The target is a nuclear transport factor 2 family protein from Nocardia.

Target sequence: MAHSDRVEAYYELTQAKAQYCYNLDARDWGALAELMTEDVEFDVGDGDPRIPVLYGVENAIRMLRVSLAGSRSVHQVHTPLIDLDGDEARVVWTMHDRVIWEDGRSRTGYGHYRERWVRAEREWKLASLRLTRLITDLDRAPVTIYDMGDWTTRSTADI

Starting minibinder sequence: ENFTPIEKKLIEKFKDIVAEVAKEYAEAGNDGLSPDEESDRIHYEASRKFLRLFPKIDKELLAEQ

The two are predicted to dock like this:
Amino acid sequence: MAHSDRVEAYYELTQAKAQYCYNLDARDWGALAELMTEDVEFDVGDGDPRIPVLYGVENAIRMLRVSLAGSRSVHQVHTPLIDLDGDEARVVWTMHDRVIWEDGRSRTGYGHYRERWVRAEREWKLASLRLTRLITDLDRAPVTIYDMGDWTTRSTADI
Amino acid sequence: ENFTPIEKKLIEKFKDIVAEVAKEYAEAGNDGLSPDEESDRIHYEASRKFLRLFPKIDKELLAEQ
Repeated sequence: MAHSDRVEAYYELTQAKAQYCYNLDARDWGALAELMTEDVEFDVGDGDPRIPVLYGVENAIRMLRVSLAGSRSVHQVHTPLIDLDGDEARVVWTMHDRVIWEDGRSRTGYGHYRERWVRAEREWKLASLRLTRLITDLDRAPVTIYDMGDWTTRSTADI
Repeated sequence: ENFTPIEKKLIEKFKDIVAEVAKEYAEAGNDGLSPDEESDRIHYEASRKFLRLFPKIDKELLAEQ
């Protein structure tokens, strides 16, 4: 494979995964679904053999919508490991996610997405995803929003 | 968010699972957990149980349409 093809795939795959995270956090389920193959394999069981792999983009989206109901989230991925083979790529992302529910519950995870992406008609689509969190923190972190008077008028001498 | 009728029913099933796990914690005693720690554990366990049961629950709800 030519070096220029690898550089191009790197750009395209990182953009696609960044868009995945953005769409997920924005709850743009239509745009998220368009990044997946119709028969996507979706494994978020986190190593629990009793949690089955979901098959199909509609099933994956329904599960995500319900699981994240009443929450805000940030999903981040970092520099990937890519094994490119023509129109197929196997990618490992290090990942960090945080989900905060309206009642103040919070889950923070650190781990990996292990994925297969396929290119058809010049578009990369996610064909399979397996999430493994190496570290999961359950915490109840209240969101503190300082008004302008509280923090903008205080001097460091008052700390 | 605008949930579909199926998704609303899935959310209700998830709430049922939360209630089941909460009842199990109440019957077992909280073993020194604060109310917040207990709530966090109940919901985490319920979420994993929901994922385990999701394909079956989803299939049954789709068949009812």

All structures and shifts in binding described here came from computation, and none was measured.

The first step made the swaps Glu1Leu/Arg52Gln in the binder. Glu1 had hydrogen-bonded to target Trp29, and Arg52 had rested against the like-charged target Arg50. Binding was predicted to stay about the same, so the starting design remained the current lead. Leu1 made no lasting contact, Gln52 lay against target Arg50 and Ile51, and binder Arg48 lost touch with Ile51. Any relief of charge repulsion may have been offset by the lost contacts.

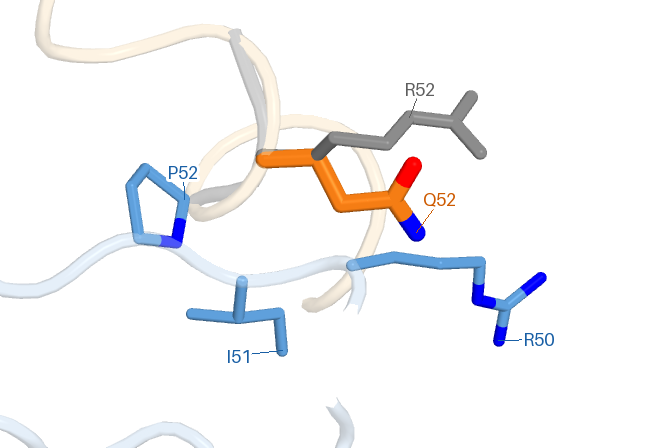
Arg52Gln beside target Arg50, Ile51 and Pro52, with the old side chain gray, the new one orange and the target's residues blue. The close-ups each come from a single predicted structure, whose polar contacts are dashed; the text follows the consensus of the predictions, so the two can differ.

Next came Ile11Tyr/Asp40Asn. Ile11, in the binder's first helix, had sat against target Val66 and Ala69, while Asp40, in the second, had formed a salt bridge with target Arg140. The pair was predicted to boost binding and became the current lead. Tyr11 covered the same nonpolar patch, and Asn40 traded the salt bridge for contact with target Arg105 and Leu138 and a hydrogen bond to the Ser106 backbone. Binder Leu10 gained target Arg62, while Glu7 lost Val66. A neutral amide may suit these target strands, though neither swap was tested alone.

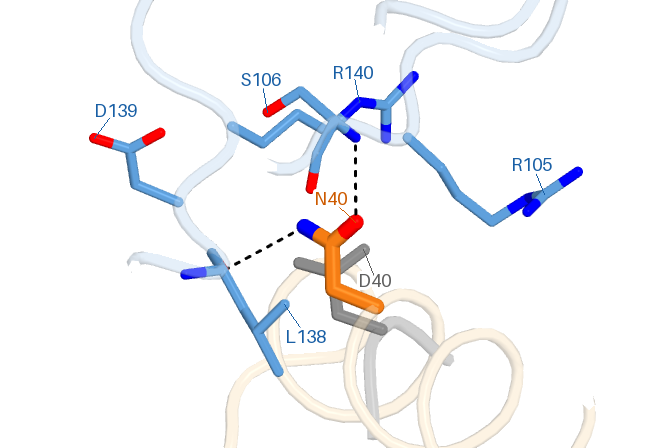
Asp40Asn with target Arg105, Ser106, Leu138, Asp139 and Arg140.

In the current lead, Glu1 leaned on target Ala69 and Ile6 only grazed target Arg62. Swapping them, as Glu1Gln/Ile6Ala, was predicted to diminish binding. Gln1 just brushed target Arg65, Ala69 and Gly70, and Ala6 had no stable partner. Such small changes in contact do not clearly explain the loss.

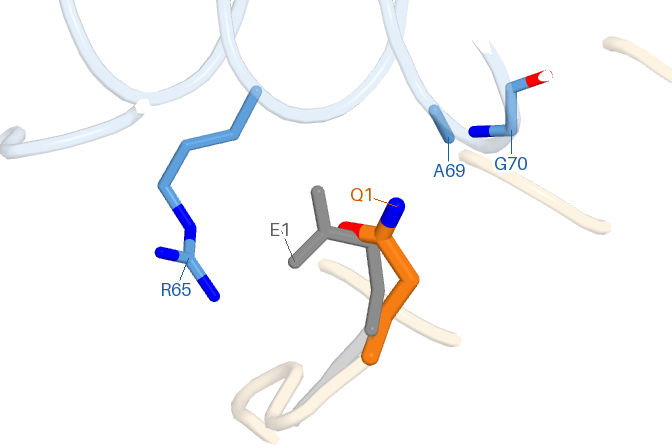
Glu1Gln near target Arg65, Ala69 and Gly70.

His43Tyr/Tyr44Leu altered neighbors in the second helix, where His43 had met target Arg105 and Tyr44 had covered target Thr136 and Leu138. Predicted binding diminished sharply. The variant could not be placed reliably on the target, so its contacts are unknown. A larger ring at 43 may have crowded the site, or leucine may have covered too little at 44.

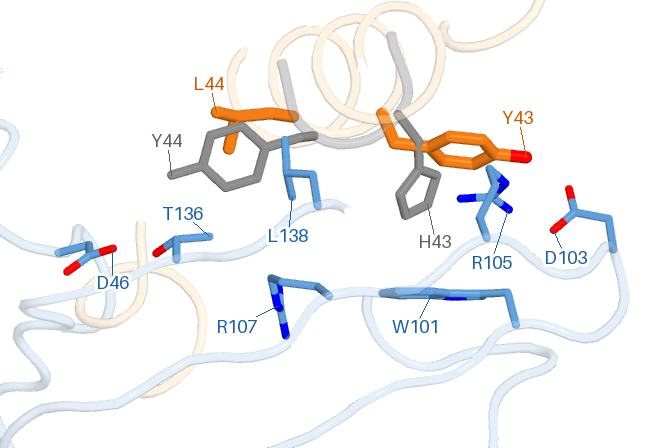
His43Tyr/Tyr44Leu overlaid on the current lead's pose, near target Arg105, Arg107, Thr136 and Leu138.

The following step, Ile6Ala/His43Asn, again changed the residue grazing target Arg62 and the one against target Arg105. It was predicted to diminish binding greatly. Ala6 held no contact, but Asn43 still reached Arg105, leaving the size of the drop unexplained. Histidine may fit there better than either replacement, although Ile6Ala had also been part of an earlier loss.

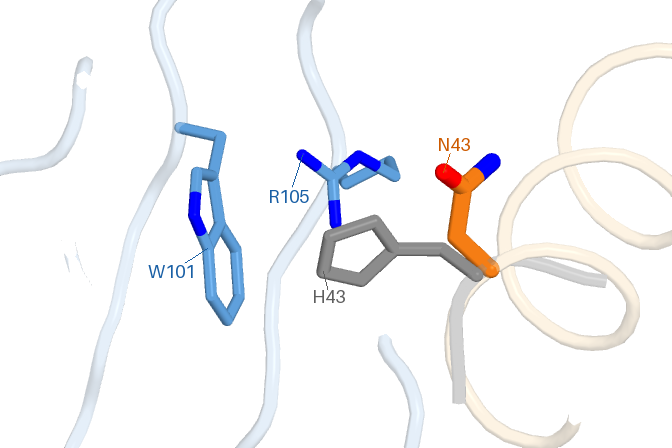
His43Asn beside target Trp101 and Arg105.

Tyr11Lys/Asp58Arg replaced the ring on target Val66 and Ala69 and the acid that paired with target Arg62. A steep fall in binding was predicted, and no trustworthy pose emerged. Both swaps plausibly hurt, one by bringing a charge to a nonpolar patch and the other by setting arginine against arginine.

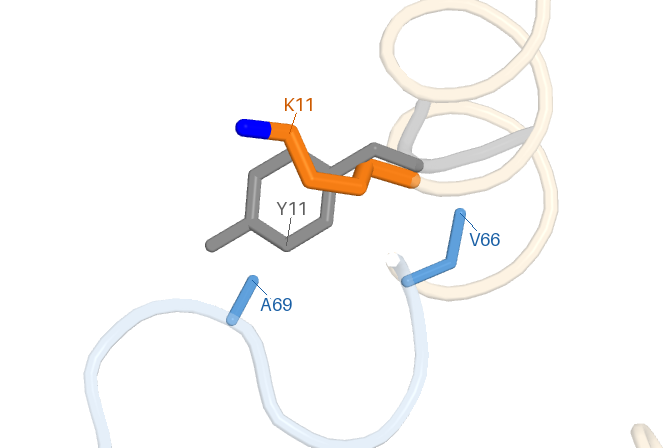
Tyr11Lys overlaid on the current lead's pose, with target Val66 and Ala69.

Before Glu7Lys/Asn40Val, Glu7 lay along target Arg62 and Arg65 and formed a salt bridge with the latter, while Asn40 touched target Arg105 and Leu138 and bonded to the Ser106 backbone. These swaps were predicted to diminish binding severely. Both new residues kept their side-chain neighbors, but Lys7 put a positive charge by Arg65 and Val40 could not make the hydrogen bond. Binder Arg48 also lost a salt bridge to target Asp46. Close contact was apparently not enough without matching polar groups.

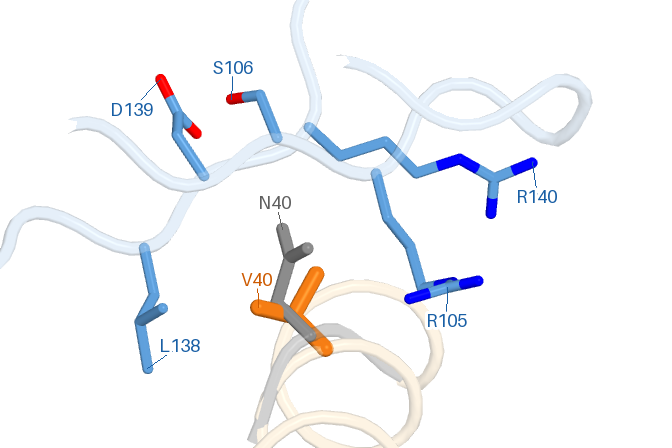
Asn40Val among target Arg105, Ser106, Leu138, Asp139 and Arg140.

Asp36Ser/Tyr44Trp changed an acid salt-bridged to target Arg140 and the ring over target Thr136 and Leu138. The prediction showed little change in binding, and the current lead was kept. Ser36 only skimmed target Asp139, whereas Trp44 held the old contacts and added target Arg107. Either the salt bridge mattered little or the wider ring made up for it.

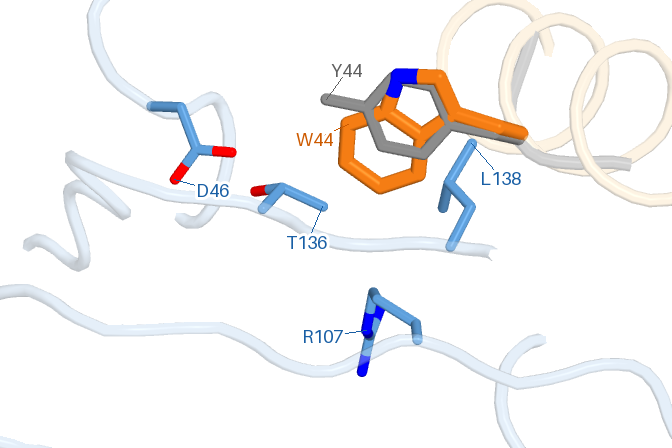
Tyr44Trp with target Asp46, Arg107, Thr136 and Leu138.

Glu7Ala/Phe14Tyr involved two first-helix residues, the salt-bridge partner of target Arg65 and a ring at the edge of target Val66. Together they were predicted to diminish binding. Ala7 was left with faint contact to Arg65 and Val66, Tyr14 hardly reached Val66 and target Arg105, and binder Arg48 again lost Asp46. The missing acid at 7 is a likely contributor.

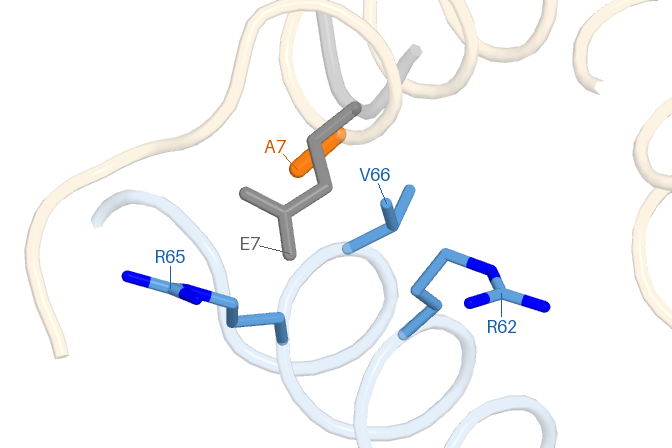
Glu7Ala facing target Arg62, Arg65 and Val66.

Phe14Leu/Arg41Gln swapped residues that had only lightly touched target Val66 and Leu138, respectively. This step was predicted to boost binding, and the variant took over as the current lead. Leu14 and Gln41 stayed just as peripheral, but binder Glu7 regained Val66 and Asn40 gained a hydrogen bond to the backbone of target Asp139. Less bulk at 14 may have let the helices settle, or less positive charge may have suited the arginine-rich site. The swaps' own contacts do not explain the gain.

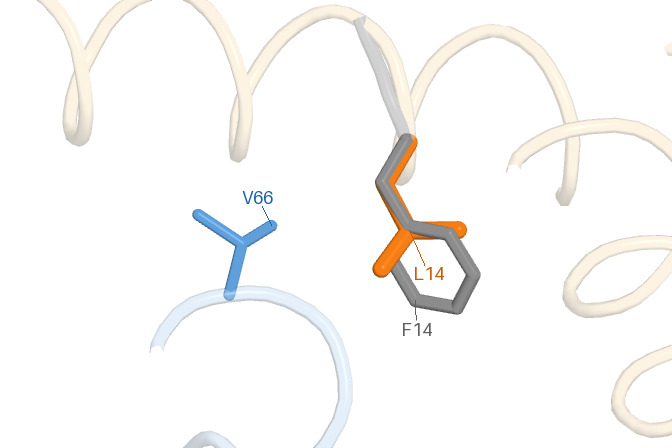
Phe14Leu next to target Val66.

With Ile6Val/Glu7Arg, the changes fell on the slight contact with target Arg62 and on the glutamate spanning target Arg62, Arg65 and Val66. Binding was predicted to diminish drastically, and the complex had no dependable arrangement. Repulsion between binder Arg7 and the target's arginines seems likely, as with lysine earlier.

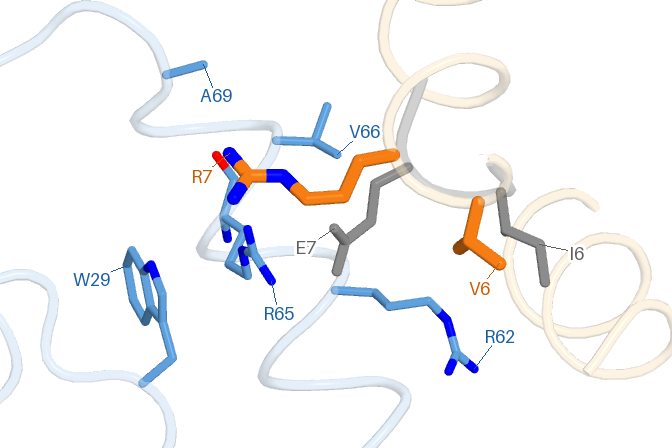
Ile6Val/Glu7Arg overlaid on the current lead's pose, near target Arg62, Arg65 and Val66.

Asp36Glu/Ser39Asp lengthened the acid paired with target Arg140 and replaced a serine that brushed target Arg105. Predicted binding hardly moved, and neither swap was kept. Glu36 found no steady partner, and Asp39 sat near the like-charged target Asp103. The Arg140 salt bridge therefore looked dispensable.

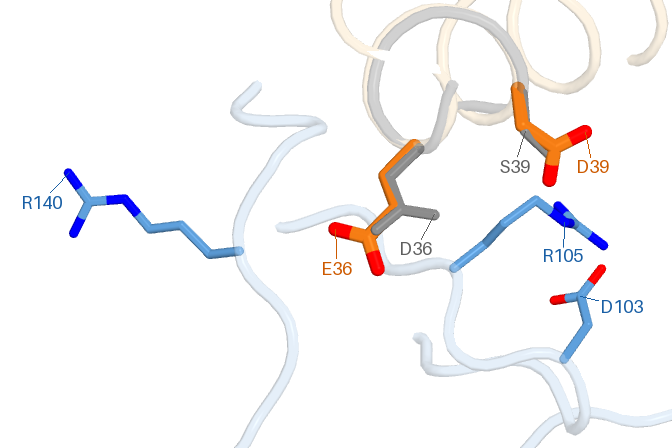
Asp36Glu/Ser39Asp with target Asp103, Arg105 and Arg140.

Another step, Ile6Val/Asp36Glu, revisited the residues that grazed target Arg62 and paired with target Arg140. The current lead stood, as binding was predicted to be much the same. Val6 still skimmed Arg62, Glu36 was again unengaged, and binder Asn40 lost its bond to the Asp139 backbone. The tolerance of valine here points to Glu7Arg as the cause of the earlier loss with Ile6Val/Glu7Arg.

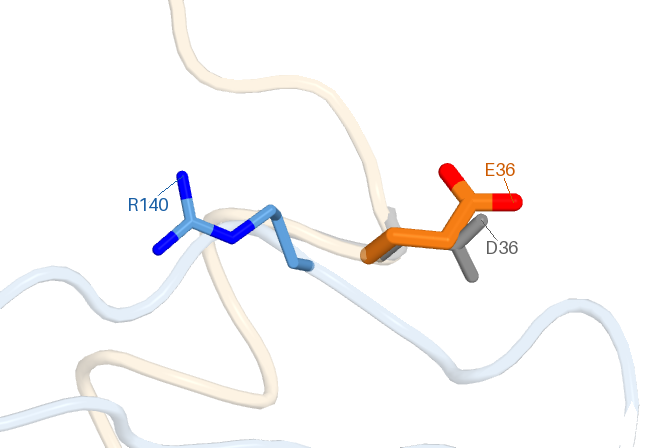
Asp36Glu near target Arg140.

Glu7Gln/Leu14Phe neutralized the partner of target Arg65 and restored the original ring where leucine had just reached target Val66. The combination was predicted to diminish binding markedly. Gln7 touched only Arg65, with no salt bridge, and Phe14 made no lasting contact. Binder His43 gained a hydrogen bond to target Arg105, but Tyr11, Tyr44 and Arg48 lost target Val66, Thr136 and Asp46, respectively. Since glutamine is about the size of glutamate, the charge at 7 probably matters, though undoing Phe14Leu may have contributed.

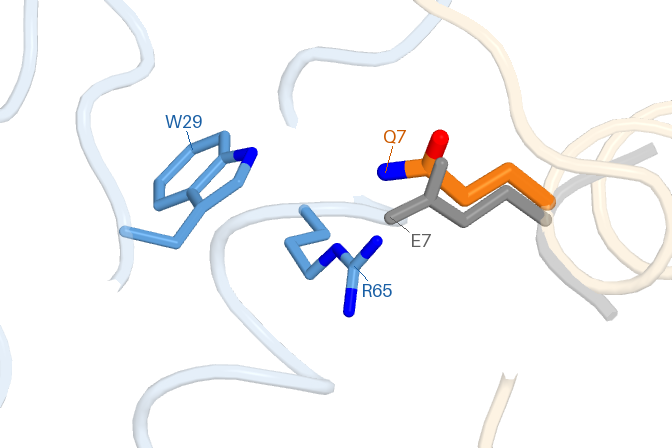
Glu7Gln with target Trp29 and Arg65, the old binder overlaid on the new pose.

Arg52Gln/Phe54Leu replaced the arginine beside target Arg50 and a ring nestled among target Leu54, Arg62 and Met63. The computed effect was to diminish binding. Gln52 again met target Arg50 and Ile51, while binder Leu54 kept the nonpolar partners but missed Arg62. Binder Leu62 also lost target Arg62, Asp36 loosened from Arg140, and Asn40 lost its Asp139 bond. As Arg52Gln had earlier been in a neutral pair, the smaller residue at 54 is the likelier cause.

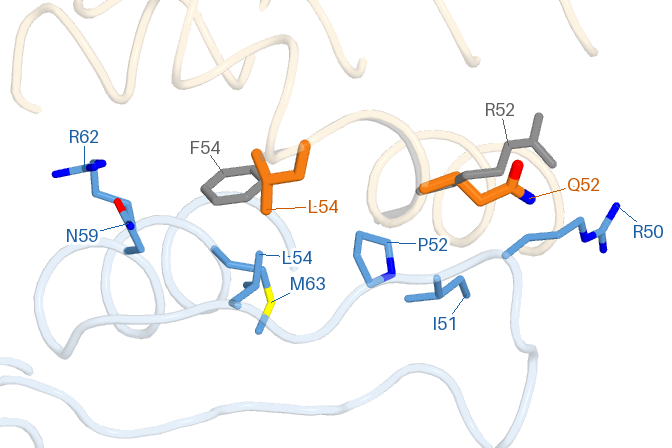
Arg52Gln/Phe54Leu with target Arg50, Ile51, Leu54, Arg62 and Met63.

In Lys15Gln/Ser39Asp, the lysine had had no steady target contact and the serine had been at the fringe of target Arg105. No appreciable change in binding was predicted, so the current lead stayed. Gln15 was likewise free. Asp39 formed a salt bridge with target Arg140 but remained close to target Asp103, so attraction and repulsion may have cancelled.

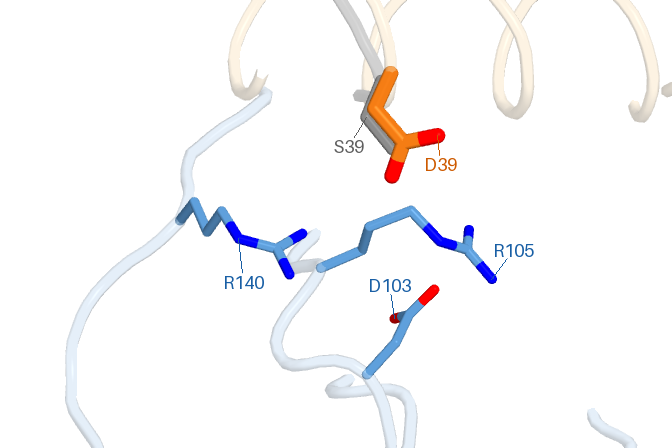
Ser39Asp with target Asp103, Arg105 and Arg140.

Ser34Asp/Tyr44Trp changed a loop serine with no regular target partner and the tyrosine now covering target Arg107, Thr136 and Leu138. It was predicted to diminish binding heavily, and the binder's placement was uncertain. Tryptophan had been tolerated alongside Asp36Ser in an earlier lead, so Asp34 may have disturbed the loop, or the larger ring may not have suited this background.

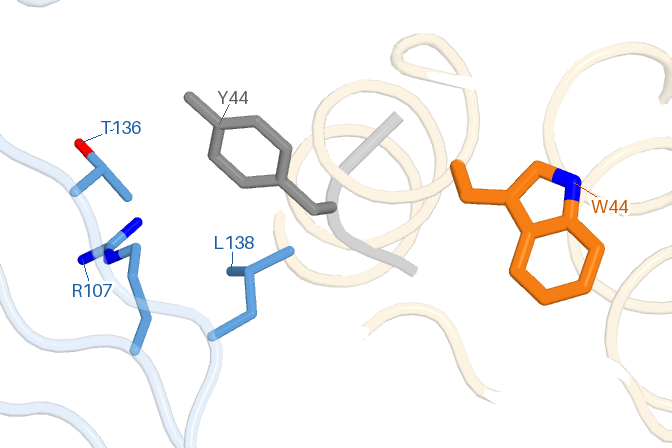
Tyr44Trp overlaid on the current lead's pose, with target Arg107, Thr136 and Leu138.

Phe50Tyr/Phe54Tyr added a hydroxyl to the ring on target Val66 and to the ring among target Leu54, Arg62 and Met63. A large drop in binding was predicted, with no reliable pose to inspect. These mostly nonpolar sites may lack room or a hydrogen-bond partner for a hydroxyl, though either swap could be responsible.

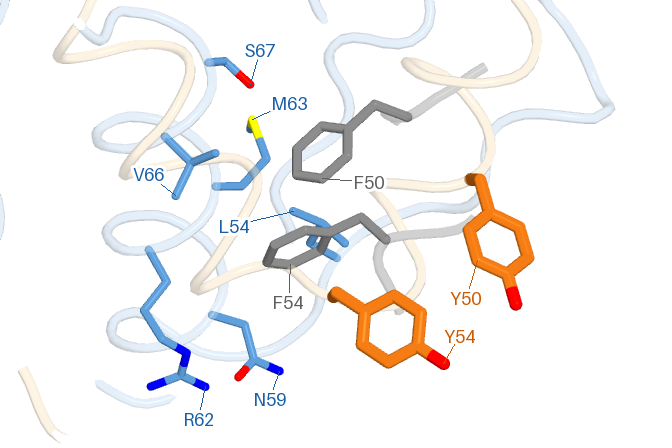
Phe50Tyr/Phe54Tyr overlaid on the current lead's pose, near target Leu54, Arg62, Met63 and Val66.

The best design overall carried Ile11Tyr/Phe14Leu/Asp40Asn/Arg41Gln. It had a confidently modelled interface and was predicted to bind better than the start.

Final sequence: ENFTPIEKKLYEKLKDIVAEVAKEYAEAGNDGLSPDEESNQIHYEASRKFLRLFPKIDKELLAEQ

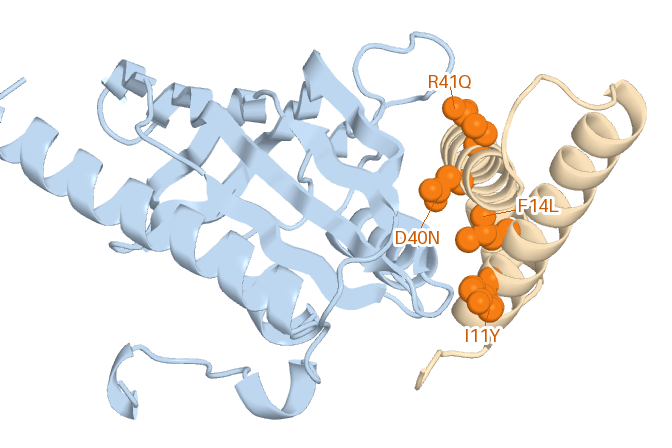
The final complex, with the target pale blue, the binder pale orange and the side chains that differ from the start as orange spheres.

Against the target's helical patch around Met63, Val66 and Ala69, the predictions favor hydrophobic or aromatic binder residues: Leu10, Tyr11, Phe50, Leu51 and Phe54. They favor acids at binder 7 and 58, facing target Arg65 and Arg62, with the strongest support for Glu7, since every variant replacing it fared worse. On the target's strands around Arg105, Arg107 and Leu138, they favor Asn40 for backbone hydrogen bonding, His43 and an aromatic ring at 44. Binder Arg48, which was never varied, pairs with target Asp46 and Asp48. At the rim, Leu14 and Gln41 were favored as a pair, while binder positions 15, 36 and 39 tolerated the swaps tried.

Because all swaps came in pairs, their individual effects remain inferences. The predictions argue against positive charge at binder 7, 11 or 58, alanine at 6, a nonpolar residue at 40, and shrinking Phe54 or adding hydroxyls to the rings at 50 and 54.